# Fitting a helical minibinder to a TonB-dependent receptor

Oily side chains favor being hidden from water, while charged ones resist burial unless they find a partner. This site on a TonB-dependent receptor from Alphaproteobacteria asks a binder to handle both: its strands and loops put phenylalanine, tyrosine and isoleucine alongside arginine and glutamate.

The target sequence, possibly one domain of the receptor: MRASSTDPLSQFTVDVVFFSGTEQFATETYQVSATTWYMAEQQALHMSVGSAYDNSRIPDLSRTANVRAA

The starting minibinder, 86 residues long: NLKKMSPEELRELKIEMLRLLQNIKALVEDGKAVEAVRRLSDVLREKGAAPPAVLDKAQRTVEANPNDPKVVVNAVLDIYEAARAQ

Co-folded model of the target and the binder:
């Protein structure tokens, strides 16, 4: 069971920002239903695996997830 | 004969490649991905910095699948890697 059974789900807008080393080069935005902002960020990172930017040939690829302020 | 790009030229090329990747979704939506890849290829062709056969193949790949962002990203990377390999 992946969903929290005890707390209500909230909607979050989460930006996943992609870097090549220190160079930010792309942002993908996800709408995520989760119990907490932290879980929303983890879900968005998981969803970003399907991105065109999830490509190991991009030098020094990394990413961060950021929930937008309300 | 192919020319080896300087370290500064390679850094600038990486930045240009990343800027192109940043715009991939818009370029695909606007039907401009083929043109954008051609511009990058033409810069390298003019400099003699990448094998023409590799540039031509990347161009044909995008022309065959211009609406698939993953294909366009891979073509851009093929071009970038060809210049670095010199």
């Amino acid at each position: 069971m992946r969903a929290s059974s005890t707390d209500p789900l909230s909607q979050f807008t989460v930006d996943v920002v992609f870097f090549s080393g220190t160079e930010q080069f792309a942002t993908e935005t996800y709408q995520v239903s989760a119990t907490t902002w932290y879980m929303a960020e983890q879900q968005a990172l998981h969803m970003s695996v399907g991105s065109a930017y999830d490509n190991s040939r991009i030098p020094d690829l990394s990413r961060t997830a950021n929930v937008r302020a309300a | 004969n192919l020319k080896k790009m300087s370290p500064e030229e390679l850094r600038e090329l990486k930045i240009e490649m990343l800027r192109l990747l940043q715009n991939i979704k818009a370029l695909v939506e606007d039907g401009k991905a083929v043109e954008a890849v051609r511009r990058l290829s033409d810069v390298l062709r003019e400099k003699g910095a990448a094998p023409p056969a590799v540039l031509d193949k990347a161009q044909r790949t995008v022309e065959a699948n211009p609406n698939d962002p993953k294909v366009v990203v891979n073509a851009v990377l093929d071009i970038y890697e060809a210049a670095r390999a010199q």

Binder helix 1 faces the target's strand residues S20, E23 and F25 and reaches its loop at Y53 and I58. Helix 4 follows the target's surface around A52, N55 and R57.

All structures and effects here are computed rather than measured, with each outcome drawn from a comparison of modelled interfaces. Every variant is built on the best design so far, the current lead, and replaces it only by coming out ahead.

## Helix 2 and the two contact helices

What does V34P do in helix 2, where the binder's valine has no lasting contact with the target?

Prediction: The variant comes out ahead and becomes the current lead. Proline makes no lasting contact either, so the contacts at this position do not explain the gain.

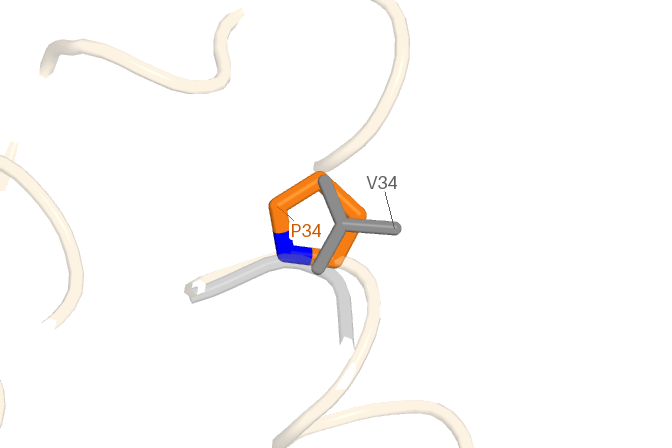
V34P, with no target residue near enough to draw; close-ups show the old side chain in gray, the new one in orange and target residues in blue. In every panel, a dashed line is a polar contact in that particular model; some don't hold up in repeat predictions, and the text doesn't count them.

Binder L77, in helix 4, rests against target R57 and I58. What happens with L77E?

Prediction: Binding is predicted to weaken sharply, and the binder can no longer be placed reliably. An acid beside arginine may look attractive, but this spot probably needs a nonpolar cover for the target's isoleucine and the carbon stem of its arginine.

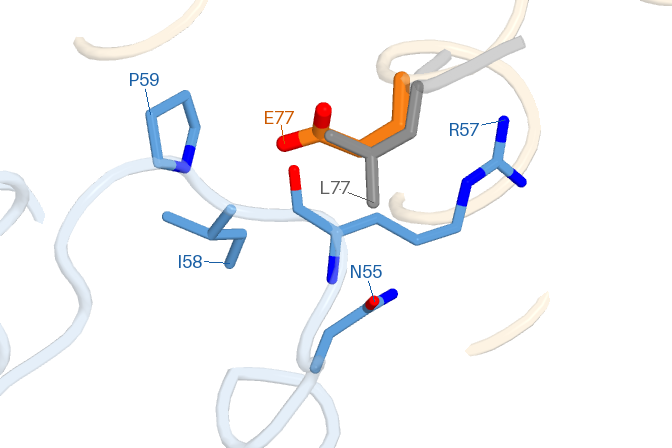
L77E beside target N55, R57, I58 and P59.

How about K25R with L77P? Binder K25 forms a salt bridge with target E28, while L77 covers target R57 and I58.

Prediction: The pair falls far behind, with no dependable binding geometry. Proline could distort helix 4 as well as remove leucine's packing, though its effect cannot be separated from that of K25R.

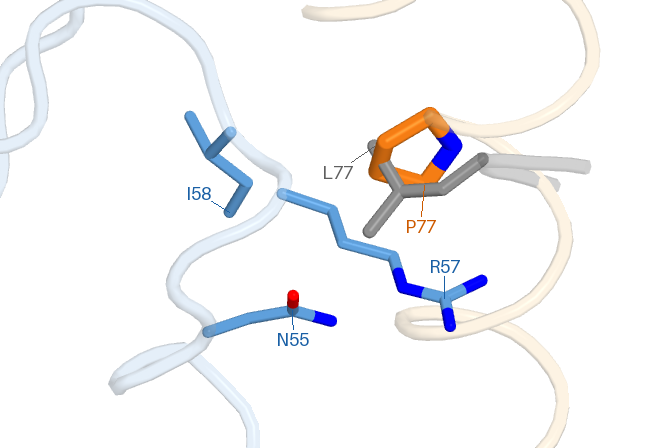
L77P with target N55, R57 and I58.

Binder L21 nestles against target F25 and I58 and makes a backbone hydrogen bond with target Y53. Binder E81 forms a salt bridge with target R57. What do L21F and E81D change?

Prediction: Binding is predicted to stay about level, so the current lead stands. F21 keeps leucine's contacts and adds packing against target Y53, and D81 keeps the salt bridge. Binder Q22 loses a backbone hydrogen bond with Y53, which may offset the added packing.

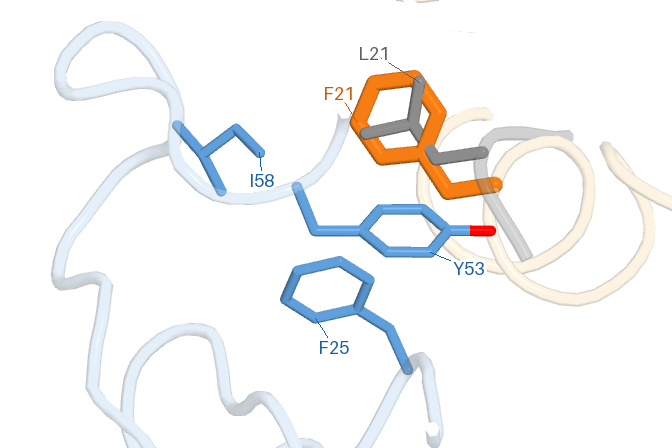
L21F among target F25, Y53 and I58.

What if L77Y puts an aromatic ring where leucine meets target R57 and I58?

Prediction: The mutation is predicted to impair binding severely, and the binder's placement becomes uncertain. Tyrosine offers plenty of nonpolar surface, so size and shape probably matter here too.

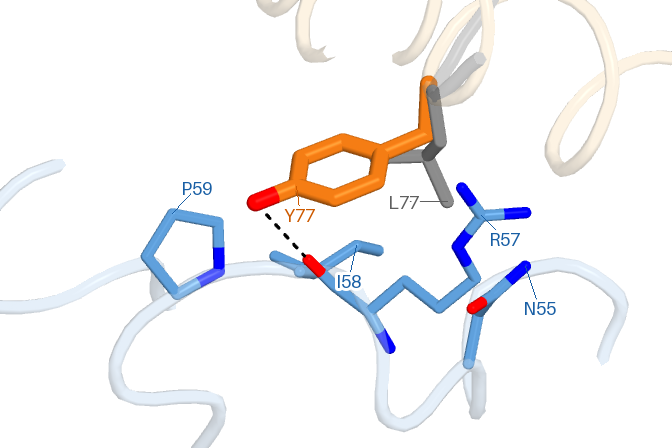
L77Y next to target N55, R57, I58 and P59.

Binder N23, in helix 1, only grazes target Y53. How does N23I fare?

Prediction: It lands far behind the current lead. Isoleucine has no persistent target contact, and losing so faint a touch does not explain so large a drop.

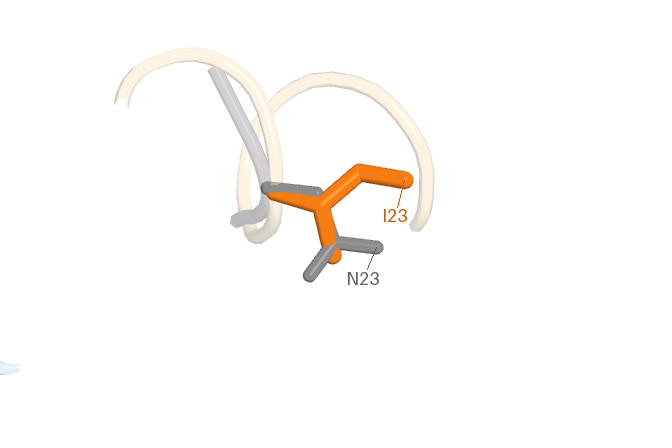
N23I, with no target residue within drawing distance.

## The target's strands and neighboring loop

Binder L18 lies across target S20, E23 and F25, while binder N74 hydrogen-bonds to target N55 and R57. What follows from L18F with N74S?

Prediction: Together they are predicted to diminish binding greatly. F18 no longer meets target E23, and S74 bonds only to target R57. Binder K14, L21 and Q22 also lose links to target S20, I58 and Y53, respectively, suggesting that helix 1 sits differently.

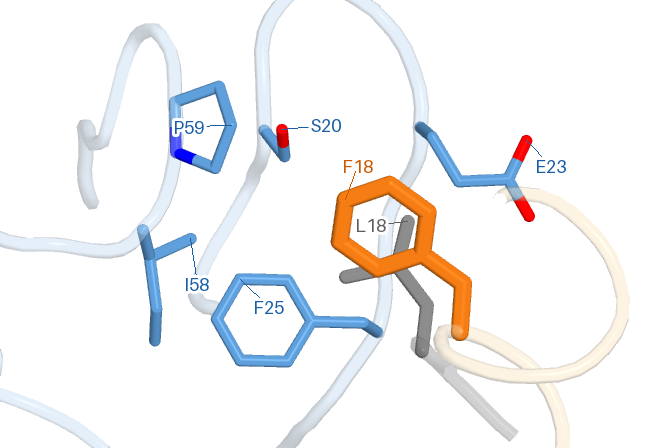
L18F with target S20, E23, F25, I58 and P59.

What about L18V, Q22V and L77F together? The binder's leucines cover the target's strand patch and its R57 and I58, respectively, while binder Q22 lies against target F25 and has a backbone hydrogen bond with Y53.

Prediction: This variant trails by a wide margin, with no trustworthy docked arrangement. Valine is a poor helix former and phenylalanine may crowd the target's loop, but no single mutation can be blamed.

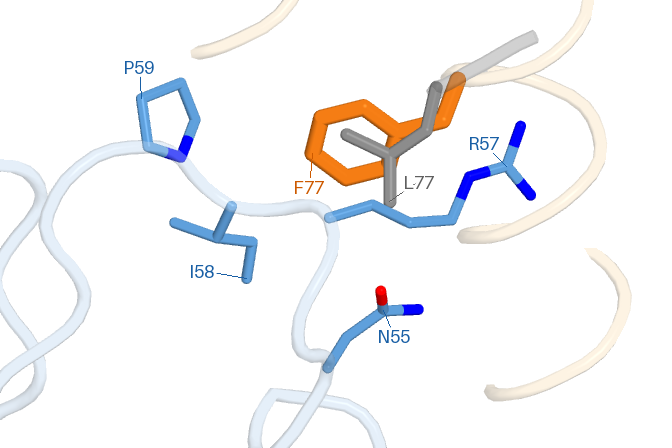
L77F beside target N55, R57, I58 and P59.

Binder N74 hydrogen-bonds to target N55 and R57, and binder E81 pairs with that same arginine. What happens when N74Q lengthens one and E81D shortens the other?

Prediction: Binding is predicted to weaken. Q74 only brushes its partners, although D81 keeps the salt bridge and binder K14, V73 and L77 gain packing against target P59, A52 and N55, respectively. Since E81D also appears in the earlier level result, the lost hydrogen bonds are the likelier cause.

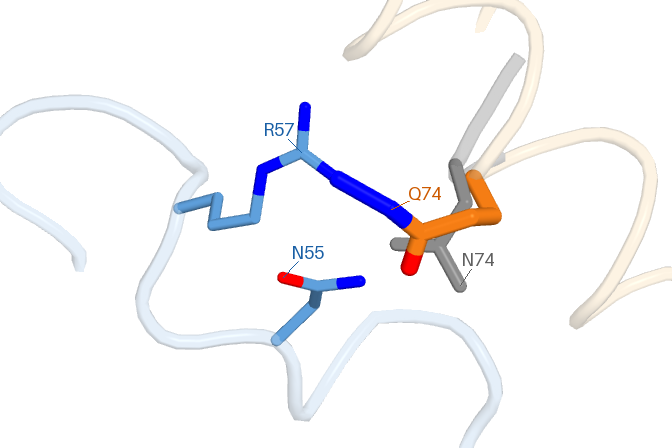
N74Q with target N55 and R57.

How do L18M and Q22L fare? Both original binder residues touch target F25, with L18 also reaching target S20 and E23, and Q22 making its backbone bond with target Y53.

Prediction: The pair is predicted to impair binding heavily, and no convincing complex emerges. Both replacements are nonpolar, so oiliness alone appears insufficient around target F25.

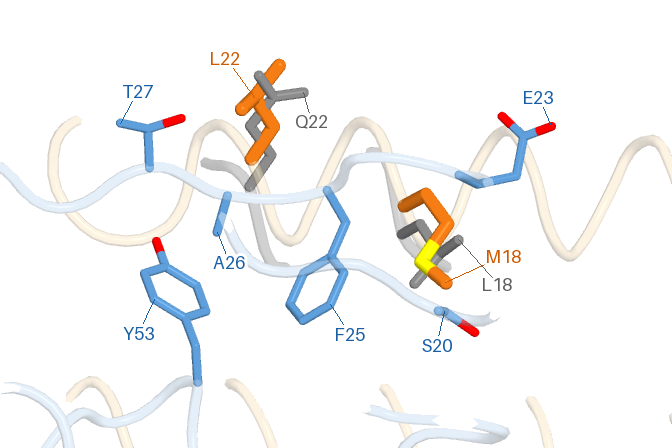
L18M and Q22L near target S20, E23, F25 and Y53.

## Along helix 1

Binder E16 has no regular target contact, and binder K25 forms a salt bridge with target E28. What do E16A and K25P do?

Prediction: They are predicted to strengthen binding, and both join V34P in the current lead. A16 stays out of contact, while P25 trades the salt bridge for packing against target Y53. Proline rings often sit well against aromatic rings, which may outweigh their usual cost in a helix, though E16A could also contribute.

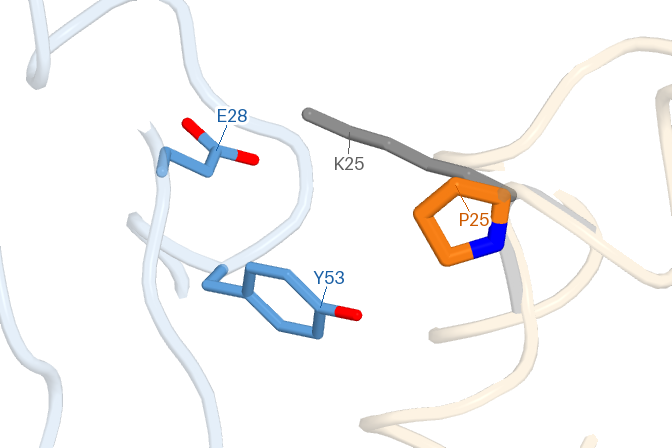
K25P with target E28 and Y53.

What comes of N1H, I15L and Q22G? Binder N1 and I15 make no sustained target contact, while Q22 touches target F25 and has the backbone bond with Y53.

Prediction: The trio is predicted to boost binding and is carried forward. H1 remains out of contact, L15 now reaches target E23, and G22 keeps the backbone bond without touching target F25. Binder K70 loses its hydrogen bond to the backbone of target G50. The new leucine contact or a closer fit allowed by glycine might account for the gain.

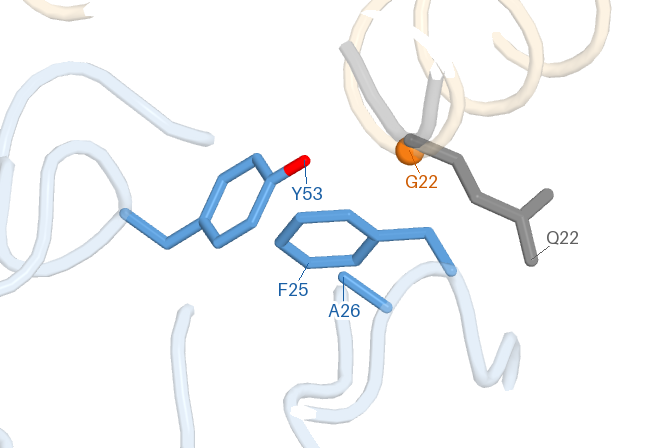
Q22G beside target F25, A26 and Y53.

Binder G22 and P25 both engage target Y53, while binder L10 has no consistent target contact. What is the effect of L10I, G22N and P25K?

Prediction: The variant comes out behind. N22 touches target F25 but lacks the backbone bond, and neither I10 nor K25 holds a target contact. Binder K70 regains its bond to target G50, so the contacts with Y53 seem to be worth more than that bond.

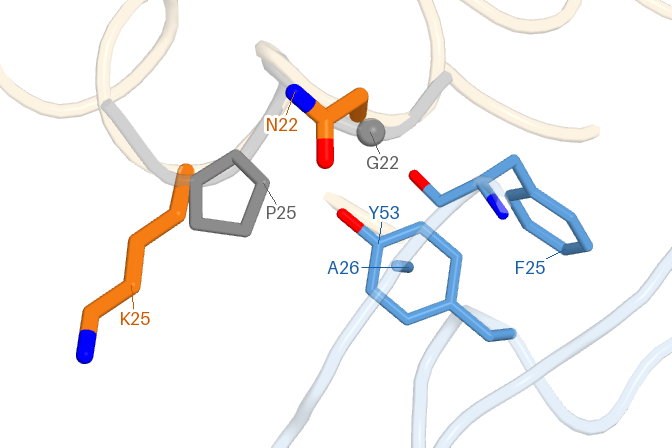
G22N and P25K with target F25, A26 and Y53.

## Around target S20 and P59

What happens with K14L, L18W and V73W? Binder K14 hydrogen-bonds to target S20, L18 covers the strand patch, and V73 skims target A52 and N55.

Prediction: Binding is predicted to diminish steeply, leaving the binder without a well-defined position. The tryptophans may be too bulky, and leucine cannot supply lysine's side-chain hydrogen bond.

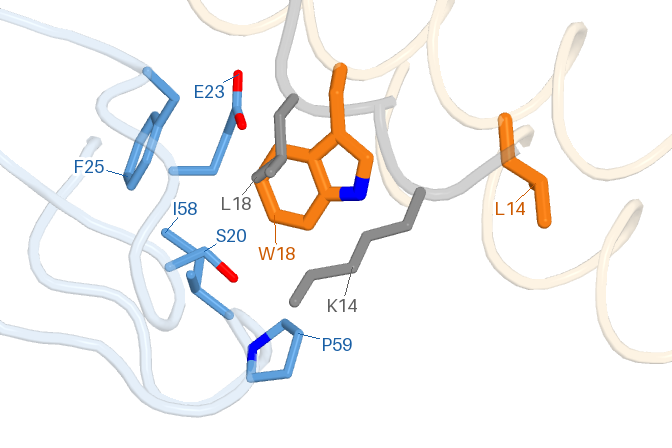
L18W and K14L near target S20, E23, F25, I58 and P59.

Binder Y80 leans on target P59, L18 covers target S20, E23 and F25, and N74 bonds to target N55 and R57. How do L18I, N74Y and Y80R compare?

Prediction: They fall behind the current lead. I18 touches target F25 and P59, Y74 replaces hydrogen bonds with packing, and R80 hardly reaches P59. Binder R19 gains packing and a salt bridge with target E23, while binder K14 loses its bond to target S20. The new contacts apparently do not repay the losses.

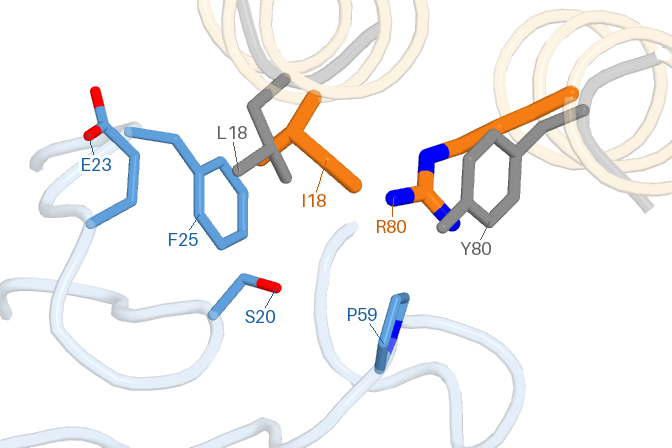
L18I and Y80R with target S20, E23, F25 and P59.

What do K14Q and G22Q do, given binder K14's hydrogen bond to target S20 and G22's backbone bond with target Y53?

Prediction: The pair is predicted to weaken binding. Q14 makes only glancing contact with target S20 and P59, while Q22 keeps the backbone bond and touches target F25 again. Losing the S20 bond, restoring bulk at binder position 22, or both may be responsible.

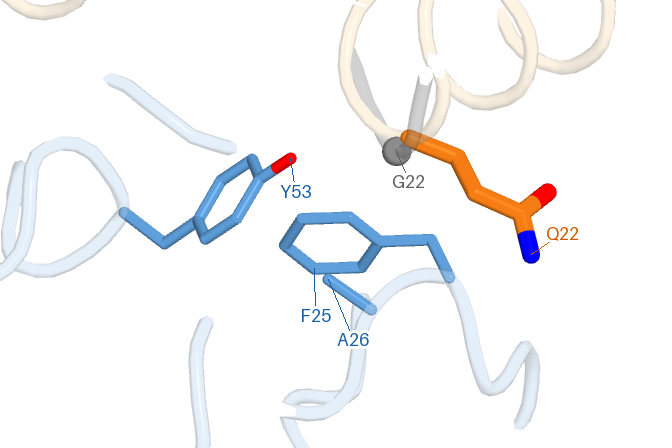
G22Q beside target F25, A26 and Y53.

## Around target R57 and I58

Binder L21 contacts target F25, Y53 and I58, and binder L77 contacts target R57 and I58. What results from L21A with L77D?

Prediction: The variant comes out far behind, and its docking is unresolved. Both mutations remove nonpolar surface next to target I58, a plausible reason for the drop.

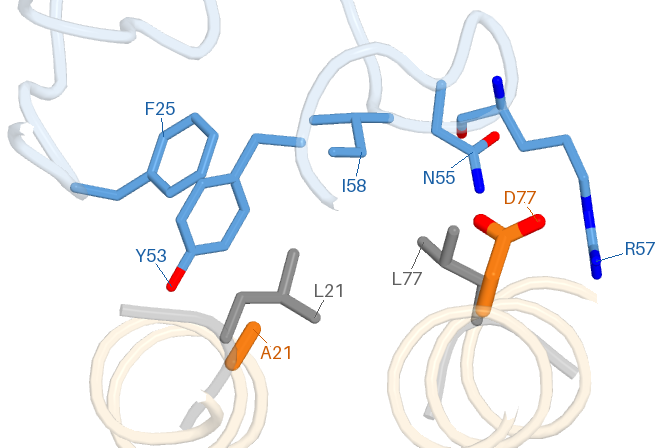
L77D and L21A, laid onto the earlier design's pose, with target F25, Y53, N55, R57 and I58.

How does L77K fare, putting a positive charge where leucine meets target R57 and I58?

Prediction: It is predicted to impair binding greatly, with no reliable placement on the target. Lysine probably fits less snugly than leucine, and its charge may repel the target's arginine.

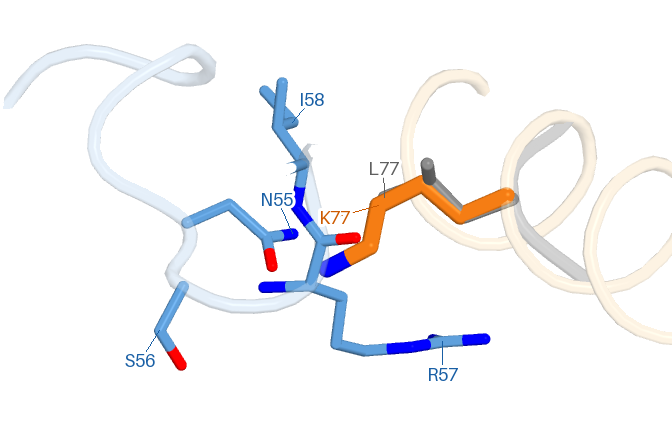
L77K, laid onto the earlier design's pose, with target N55, S56, R57 and I58.

And what does L77D do alone at this contact with target R57 and I58?

Prediction: Binding is predicted to weaken substantially. D77 hydrogen-bonds to target N55 and still touches R57, but leaves I58. Binder G22 and P25 lose their hold on target Y53, and binder N74 loses its bond to target R57. Binder K14, K70 and V73 gain contacts, suggesting a shift into a poorer fit once the nonpolar cover on I58 is gone.

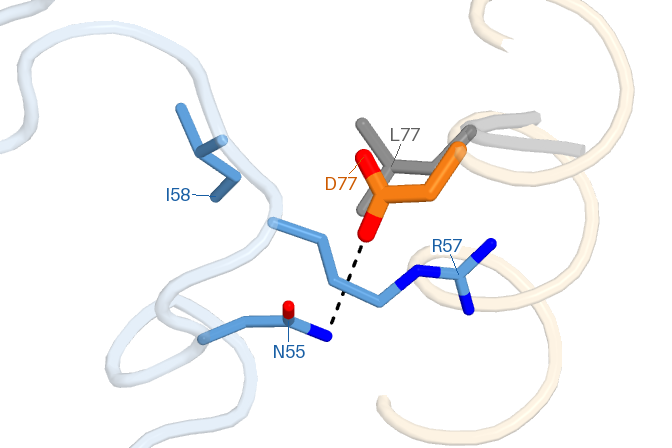
L77D with target N55, R57 and I58.

## The whole interface

The best design carries N1H, I15L, E16A, Q22G, K25P and V34P. It comes out far ahead of the starting design in the prediction, and its interface is modelled with confidence.

Its sequence: HLKKMSPEELRELKLAMLRLLGNIPALVEDGKAPEAVRRLSDVLREKGAAPPAVLDKAQRTVEANPNDPKVVVNAVLDIYEAARAQ

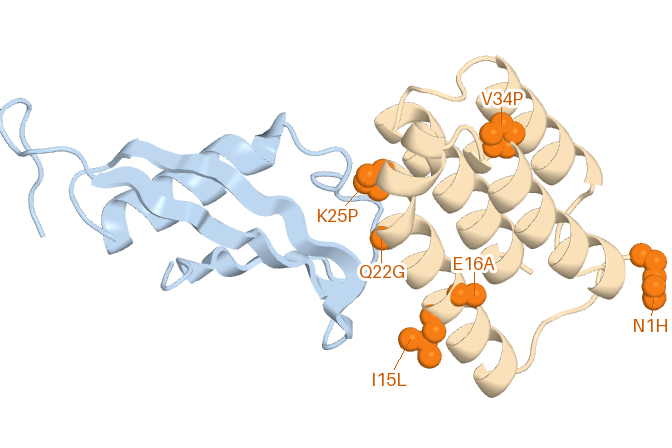
The final complex, with the target in pale blue, the binder in pale orange and side chains that differ from the start as orange spheres.

The predictions favor a nonpolar center made of binder L18, L21 and L77 over target F25 and I58. The evidence is clearest at position 77, where glutamate, aspartate, lysine and tyrosine each cause a large predicted loss alone. Every replacement of L18 also falls behind, though always alongside other mutations. Position 21 appears to tolerate phenylalanine.

Around that center, the favored binder has polar side chains of suitable reach: K14 for target S20, N74 for target N55 and R57, and acids at 78 and 81 for R57. It also places Y80 against target P59, L15 against target E23, and compact G22 and P25 beside target Y53. None of these is tested in isolation.

The predictions argue against charge or aromatic bulk at binder position 77, against isoleucine at 23 and, more tentatively, against reshaping L18 or trading the surrounding hydrogen bonds for extra packing.